Mutating a Minibinder Against a Fungal DRBM Protein

An arginine projected from a loop of the target, a DRBM domain-containing protein from Agaricomycetes, and met acidic side chains on the binder. The site also included neighboring strands and the target's C-terminal region. The binder was a helical miniprotein of 89 residues. All structures and effects described here were computed, not measured, and real binding may differ.

Target sequence: MSSVDQWRMELNNYLQRSQQTGILSWEVTSSGPPHARIWTAVAYIRGVEYGHASASTSAGAKEEAARQTLSALRAERAGY

Starting binder sequence: SLLEELLRAARDDPRRMKEMVARVPEEDLLRLLRELEASYNRIPQSSEIAVRLLMSALMERIEGVGPEAAREAAEILKRIRELKRARNQ

Modelled complex:
């Protein structure tokens, strides 16, 4: 089964290959009652939003935002 | 305008856009980002990827200028994020 932090690990690895791990930052918030809390994670590259996701756990929100971020960075490297 | 040319290049030829940004004088980088904020609501949502590419290239240059420029740019980016969220609601 995949790791609960698979995409965050892959995003970190991608950035480490170019010695750029310092350009990634996170904003993580939550709302709602304790038994139905919604977590929102936003990933920033040099302050620019690259990933934005919500989930029932903070880990899940960060994983999807990391997946979005890595997908966008890979597309940009390929020349898009 | 230069901003319009940069956005077209970001959509059609991102490498050319990055070359253009590399030649922008340091004193004009924040002005371009302010222009992007001022025109953000007139830029179609279909151009959001081009906007992200341009902001990323500008921020790479601005972070090299110094911490004061980087702080000003971060405030502009925060306002652009607010505009984006308001439009998407």
């Amino acid at each position: 089964m995949s790791s609960v932090d698979q995409w965050r690990m892959e995003l970190n690895n991608y950035l480490q290959r170019s010695q750029q791990t310092g350009i990634l930052s996170w904003e993580v918030t939550s709302s709602g009652p304790p038994h139905a809390r919604i977590w929102t994670a936003v990933a920033y590259i040099r302050g620019v939003e690259y990933g934005h996701a919500s989930a029932s756990t903070s880990a899940g929100a960060k994983e999807e935002a990391a997946r979005q971020t890595l997908s966008a960075l890979r597309a940009e490297r390929a020349g898009y | 305008s230069l901003l319009e040319e940069l956005l077209r290049a970001a959509r059609d030829d991102p490498r050319r856009m990055k070359e253009m940004v590399a030649r922008v004088p340091e004193e004009d980088l924040l002005r371009l980002l302010r222009e992007l904020e001022a025109s953000y609501n007139r830029i179609p949502q279909s151009s959001e990827i081009a906007v992200r590419l341009l902001m990323s290239a500008l921020m790479e240059r601005i972070e090299g200028v110094g911490p004061e420029a980087a702080r000003e740019a971060a405030e502009i980016l925060k306002r652009i994020r607010e505009l984006k969220r308001a439009r998407n609601q």

In the starting model, binder helix 4 lay against the target's Arg46, Val48, Tyr50 and Glu76. Helix 5 reached target Glu27, Tyr44, Gly47 and Glu49, and helix 2 met target Tyr80. Every mutation was made in the binder, and each variant was built from and compared with the best design so far, called the reference.

1. Relative to the starting design, methionine 20 to arginine with leucine 53 to arginine was predicted to favor complex formation. Position 20 made no lasting target contact in either form. Binder Leu53 had rested against target Glu76 and Tyr80, whereas Arg53 only grazed them, and binder Ser56 settled against target Tyr50. A positive charge near the acidic Glu76 may have helped, although neither mutation was tested alone. Both were carried forward.

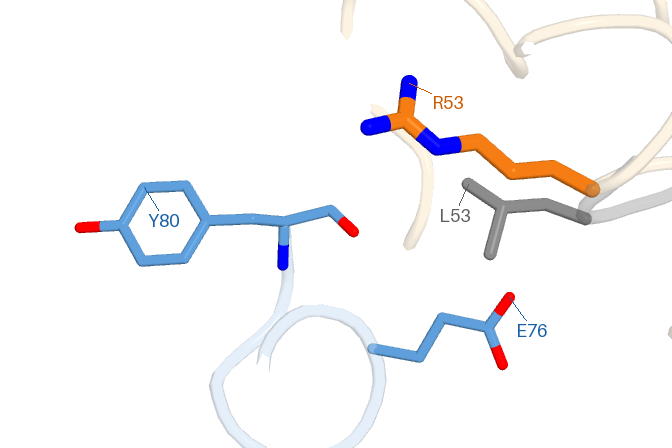
Leucine 53 to arginine beside target Glu76 and Tyr80, with the old side chain gray, the new one orange and target residues blue. These views use one predicted model apiece and draw its polar contacts as dashes; only those that persist from model to model count as bonds in the text.

2. The binder was altered by arginine 52 to glutamate and lysine 84 to arginine, and its predicted grip was greatly loosened. Binder Arg52 had lain against target Tyr50 and formed a salt bridge with target Glu76, while binder Lys84 had paired with target Glu49. The variant could not be placed reliably. Charge reversal at position 52 seemed a likelier cause than the conservative exchange at 84. Neither mutation was kept.

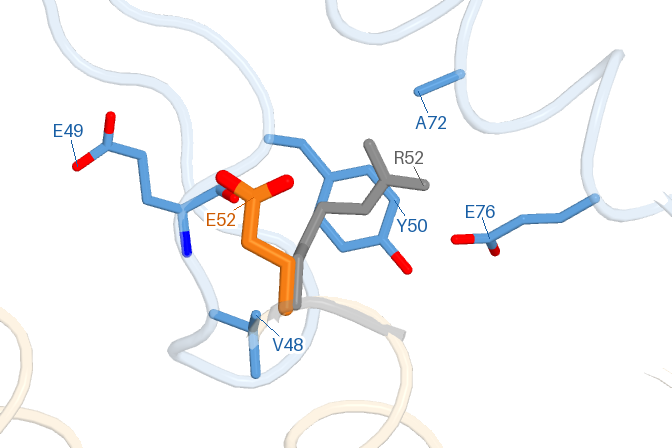
Arginine 52 to glutamate, overlaid on the reference pose, near target Tyr50 and Glu76.

3. With serine 56 to leucine and methionine 59 to arginine, the modelled interaction suffered severely. Binder Ser56 had hydrogen-bonded to target Tyr50, and binder Met59 had brushed target Arg46 and Val48. No dependable arrangement emerged for the variant. Leucine added bulk and removed a hydroxyl, and arginine brought like charge toward target Arg46, so either could have been responsible. The reference stood.

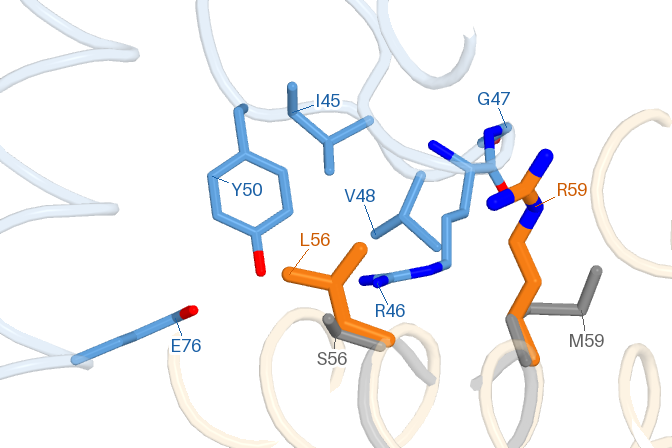
Serine 56 to leucine and methionine 59 to arginine, overlaid on the reference pose, near target Arg46, Val48 and Tyr50.

4. Methionine 55 to glutamine with leucine 77 to phenylalanine amounted to a large downgrade in predicted binding. Binder Met55 had covered target Val48, and binder Leu77 had sat against target Gly47. The new complex was too uncertain to interpret. Plausibly, a polar amide made a poorer partner for valine, while a rigid ring crowded the target's loop. Both mutations were dropped.

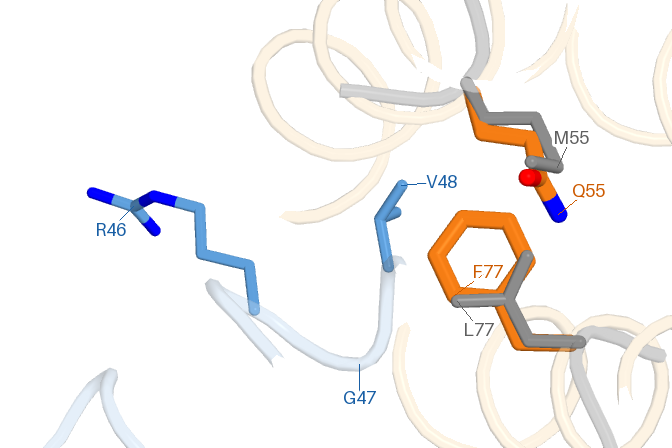
Leucine 77 to phenylalanine and methionine 55 to glutamine beside target Arg46, Gly47 and Val48.

5. For arginine 52 to valine with arginine 85 to glutamate, computed affinity was sharply diminished versus the reference. Binder Arg52 had paired with target Glu76, and binder Arg85 had paired with target Glu27 while hydrogen-bonding to target Tyr44. No trustworthy binding geometry was found. Removing positive charge opposite these acidic residues probably contributed, though the individual effects could not be separated. The variant was set aside.

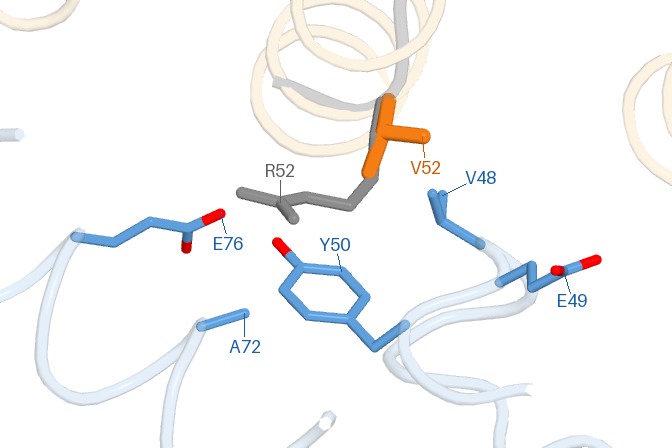
Arginine 52 to valine, overlaid on the reference pose, near target Tyr50 and Glu76.

6. Once arginine 52 to asparagine and methionine 59 to glutamine were introduced, the binder was expected to grip far more loosely than the reference. Its position on the target was unresolved. Asparagine, short and neutral, was unlikely to reproduce arginine's reach across target Tyr50 to Glu76. Every replacement of binder Arg52 so far had fared badly, but always alongside another mutation. The reference was retained.

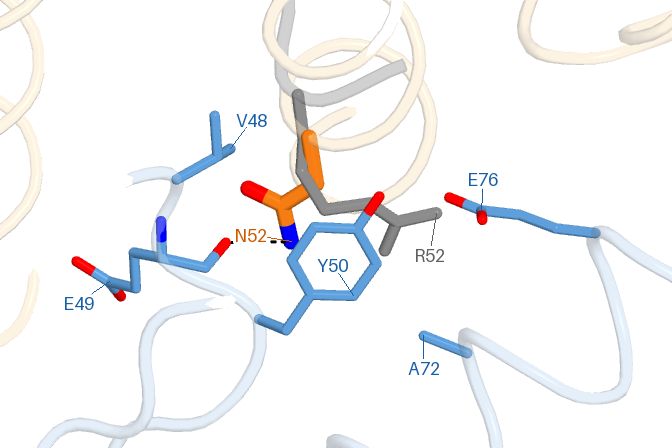
Arginine 52 to asparagine near target Val48, Tyr50 and Glu76.

7. Relative to the reference, arginine 53 to histidine was predicted to disfavor complex formation. Binder His53 lay against target Glu76, whereas Arg53 had only skimmed that residue and target Tyr80. Closer contact was evidently not enough. Since histidine is mostly uncharged at neutral pH, and the original leucine was also neutral, the result suggested that this position valued positive charge. Arg53 stayed.

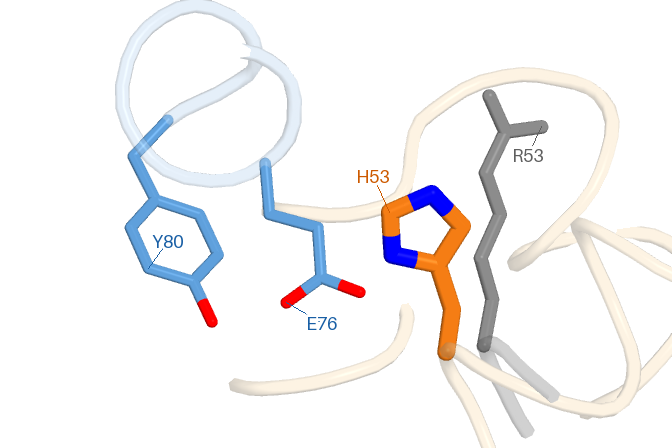
Arginine 53 to histidine beside target Glu76 and Tyr80.

8. The binder was altered by leucine 77 to valine and arginine 81 to glutamine, and its modelled grip was tightened. Binder Val77 met target Val48, where leucine had met target Gly47. Binder Arg81 had leaned on target Tyr44 and hydrogen-bonded to the Gly47 backbone. Gln81 instead bonded to the backbone of target Gly47 and Glu49 and nestled against Val48 and Glu49. Binder Arg85 also switched its salt bridge from target Glu27 to Glu49. An amide can both donate and accept hydrogen bonds, which probably suited the exposed strand backbone. Both mutations entered the reference.

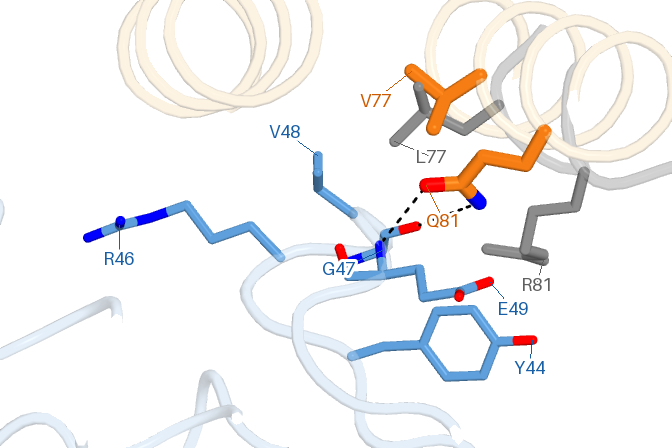
Arginine 81 to glutamine and leucine 77 to valine beside target Tyr44, Gly47, Val48 and Glu49.

9. With arginine 15 to tryptophan and glutamate 63 to tyrosine, the predicted interaction suffered. Binder Arg15 had lightly touched target Arg77, Ala78 and Gly79, but tryptophan found no stable contact. Binder Tyr63 lay against target Arg46 without the salt bridge that Glu63 had supplied. Loss of that charge pair was a reasonable explanation, though not an isolated one. Neither mutation was adopted.

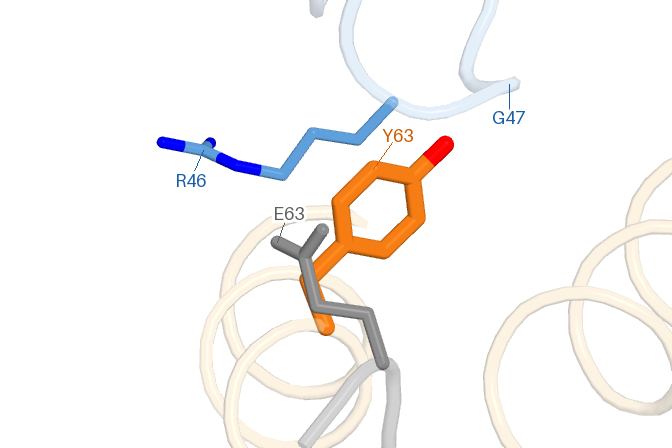
Glutamate 63 to tyrosine beside target Arg46 and Gly47.

10. Arginine 15 to lysine was an essentially neutral mutation for predicted binding. The glancing contacts of binder Arg15 with target Arg77, Ala78 and Gly79 gave way to a faint contact with Gly79. Either long, basic side chain appeared acceptable at this margin of the interface, and the reference kept its arginine.

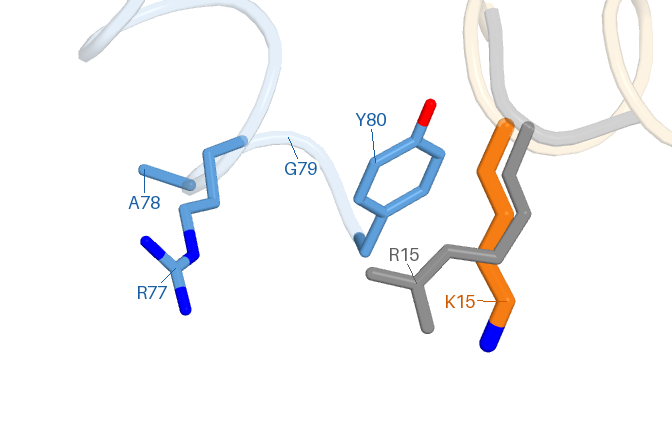
Arginine 15 to lysine near target Arg77, Ala78, Gly79 and Tyr80.

11. For glutamate 60 to arginine with arginine 85 to leucine, computed affinity fell far below that of the reference. Binder Glu60 had formed a salt bridge with target Arg46, as had binder Arg85 with target Glu49. The variant had no well-defined placement. The first mutation presumably turned attraction into repulsion, while the second removed a complementary charge. Both were discarded.

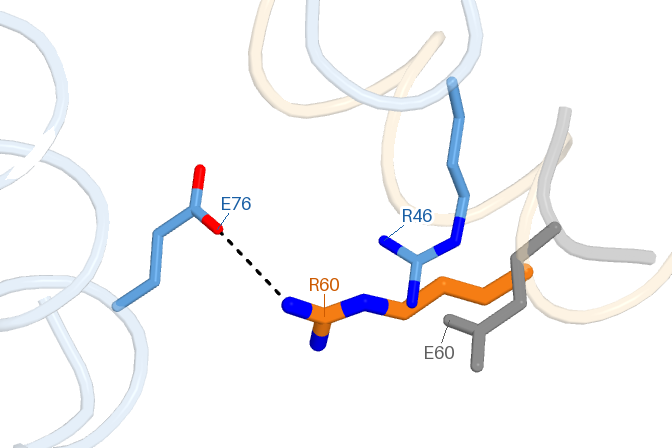
Glutamate 60 to arginine near target Arg46 and Glu76.

12. Once arginine 52 to glutamate and lysine 84 to arginine were made again, now in the updated reference, the binder was predicted to hold the target far more loosely. As before, the complex could not be modelled with confidence. Binder Lys84 had by then been only marginally in contact with target Glu49, whereas binder Arg52 had still engaged target Tyr50 and Glu76. Suspicion again fell on the charge reversal, and the reference was unchanged.

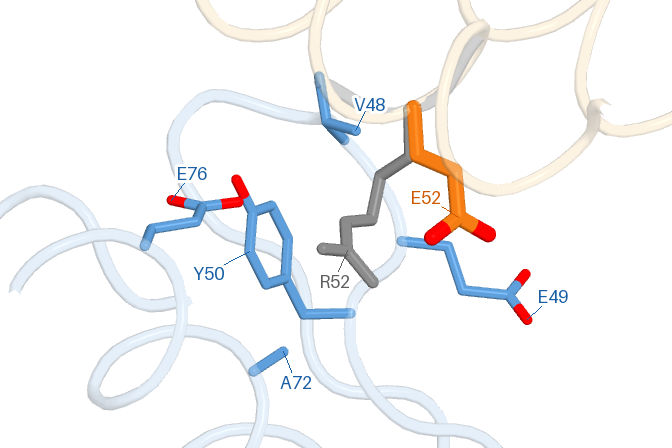
Arginine 52 to glutamate, superimposed on the reference pose, near target Glu49, Tyr50 and Glu76.

13. Relative to the reference, proline 14 to glycine was predicted to favor complex formation. Binder Pro14 had rested on target Tyr80, whereas Gly14 formed a main-chain hydrogen bond with the backbone of target Gly79. Binder Arg53 also closed onto target Glu76. Unlike proline, glycine has a backbone NH and considerable conformational freedom, either of which might have eased the approach to the target's tail. Gly14 was carried forward.

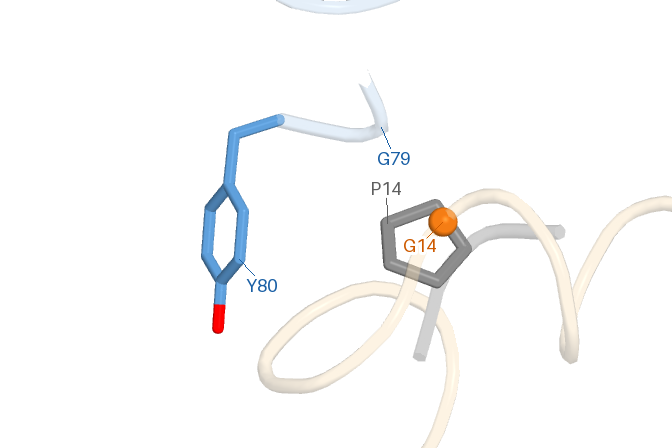
Proline 14 to glycine beside target Gly79 and Tyr80.

14. The binder was altered by glutamine 81 to arginine and glutamate 82 to alanine, and its predicted grip was loosened. Binder Arg81 regained target Tyr44 and kept the bond to the Gly47 backbone, but lost glutamine's contacts with target Val48 and the Glu49 backbone. Binder Arg85 returned from target Glu49 to Glu27, and binder Arg53 eased away from target Glu76. Position 82 had no persistent target contact in either form, so the reversal at 81 was the likelier cause. The reference stood.

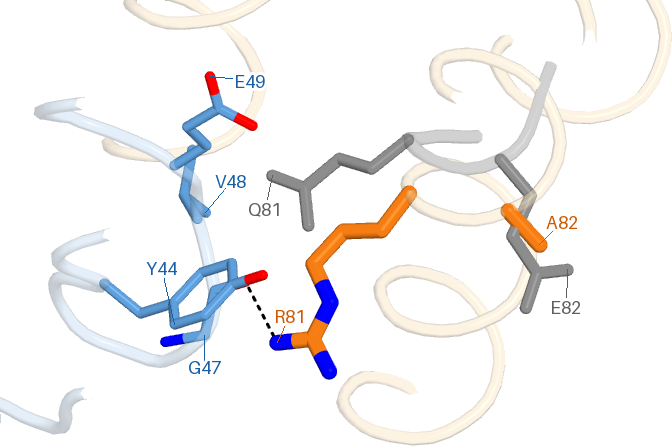
Glutamine 81 to arginine and glutamate 82 to alanine, with target Tyr44, Gly47, Val48 and Glu49.

15. With methionine 55 to glutamine alone, the modelled interaction suffered. Binder Gln55 still touched target Val48, but binder Gln81 lost its contact with that valine and its bonds to the backbone of target Gly47 and Glu49. New contacts, including a bond from Gln81 to the Glu49 side chain, apparently did not compensate. Nonpolar methionine may have both suited the valine and held the neighboring helix in register. Met55 was kept.

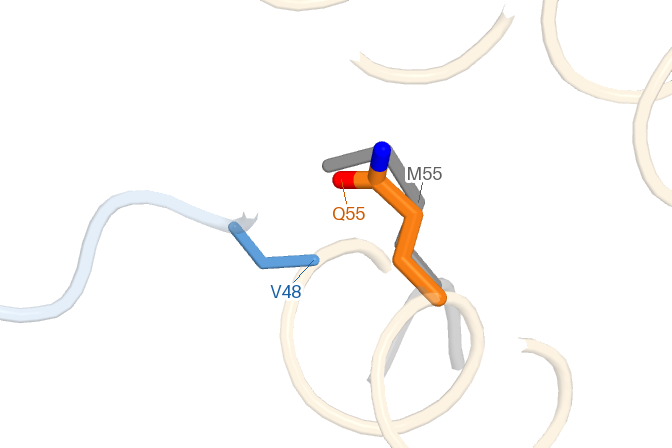
Methionine 55 to glutamine beside target Val48.

16. Methionine 55 to glutamine combined with glutamine 81 to arginine was a downgrade in expected binding. Binder Gln55 remained against target Val48, while binder Arg81 contacted target Tyr44 and the Gly47 backbone but not the Glu49 backbone. Binder Arg85 added a salt bridge with target Glu27. Restoring the longer, charged residue at 81 thus did not rescue the polar substitution at 55, and the pair was rejected.

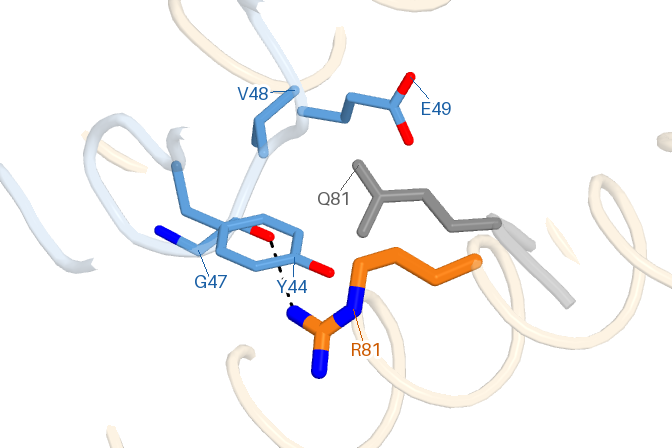
Glutamine 81 to arginine near target Tyr44, Gly47, Val48 and Glu49.

17. For serine 56 to alanine with glutamine 81 to arginine, predicted affinity was greatly diminished. Binder Ala56 still touched target Tyr50 but could not hydrogen-bond to it, and binder Arg81 again lacked the bond to the target's Glu49 backbone. Salt bridges from binder Glu60 to target Arg46 and from binder Arg85 to target Glu49 also vanished. The other reversions to Arg81 had cost less, which suggested, without proving, that the serine hydroxyl mattered. Neither mutation was retained.

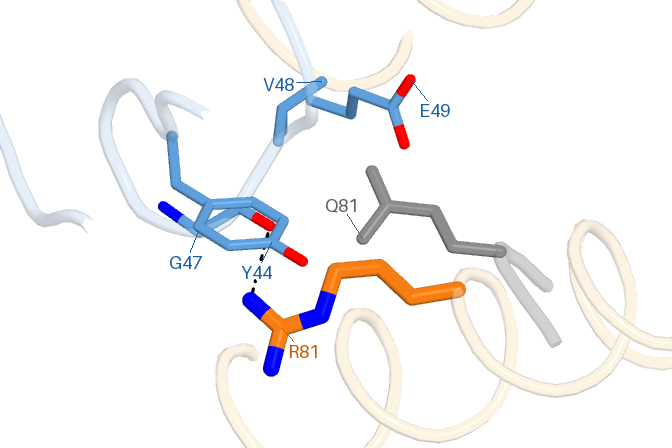
Glutamine 81 to arginine, shown with target Tyr44, Gly47 and Glu49.

18. Once methionine 55 to lysine was made, the binder was expected to grip much more loosely than the reference. Binder Lys55 stayed against target Val48, but binder Gln81 again lost its hold on that valine and on the backbone of target Gly47 and Glu49. These losses resembled those caused by glutamine at 55 and did not explain the larger penalty, which may have reflected the cost of placing a charge against a nonpolar surface. Met55 remained.

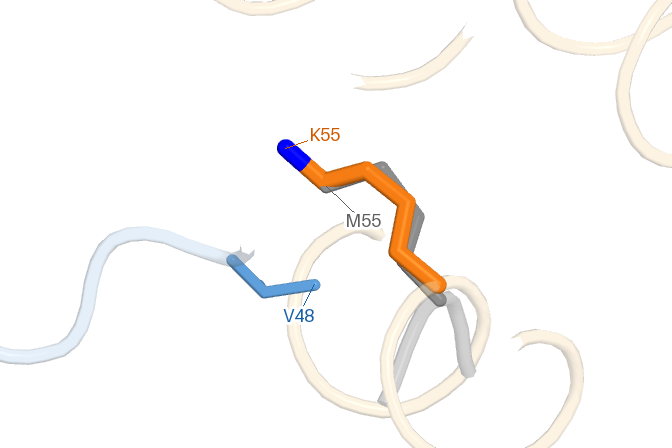
Methionine 55 to lysine beside target Val48.

The best design was variant 13, which carried methionine 20 to arginine, leucine 53 to arginine, leucine 77 to valine, arginine 81 to glutamine and proline 14 to glycine. It was predicted to bind far better than the starting design, and its interface was modelled with confidence.

Final binder sequence: SLLEELLRAARDDGRRMKERVARVPEEDLLRLLRELEASYNRIPQSSEIAVRRLMSALMERIEGVGPEAAREAAEIVKRIQELKRARNQ

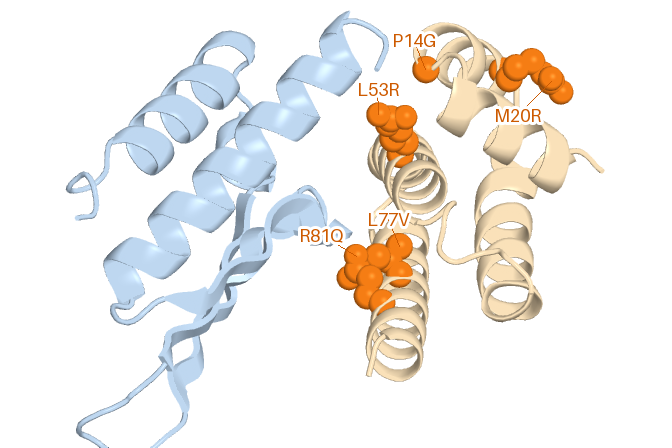
The whole final complex, with the target pale blue, the binder pale orange and side chains that differ from the start as orange spheres.

Overall, the predictions favored a binder that matched the target's charges around a small nonpolar center. On helix 4, this meant Arg52 reaching across target Tyr50 to Glu76, a basic Arg53 nearby, and acidic Glu60 and Glu63 facing target Arg46. Nonpolar Met55 suited target Val48, and the small, hydroxyl-bearing Ser56 suited target Tyr50. On helix 5, the favored arrangement placed compact Val77 against target Val48, the Gln81 amide on the backbone of target Gly47 and Glu49, and basic Lys84 and Arg85 beside that glutamate. On helix 2, Gly14 allowed backbone pairing with target Gly79, while position 15 accepted arginine or lysine.

The predictions disfavored polar or charged residues at binder position 55, histidine at 53 and proline at 14, each on the evidence of a single mutation. Paired mutations argued, less directly, against removing or reversing the charges at 52, 60, 63 and 85, giving up the hydroxyl at 56, placing a bulky ring at 77, or restoring arginine at 81.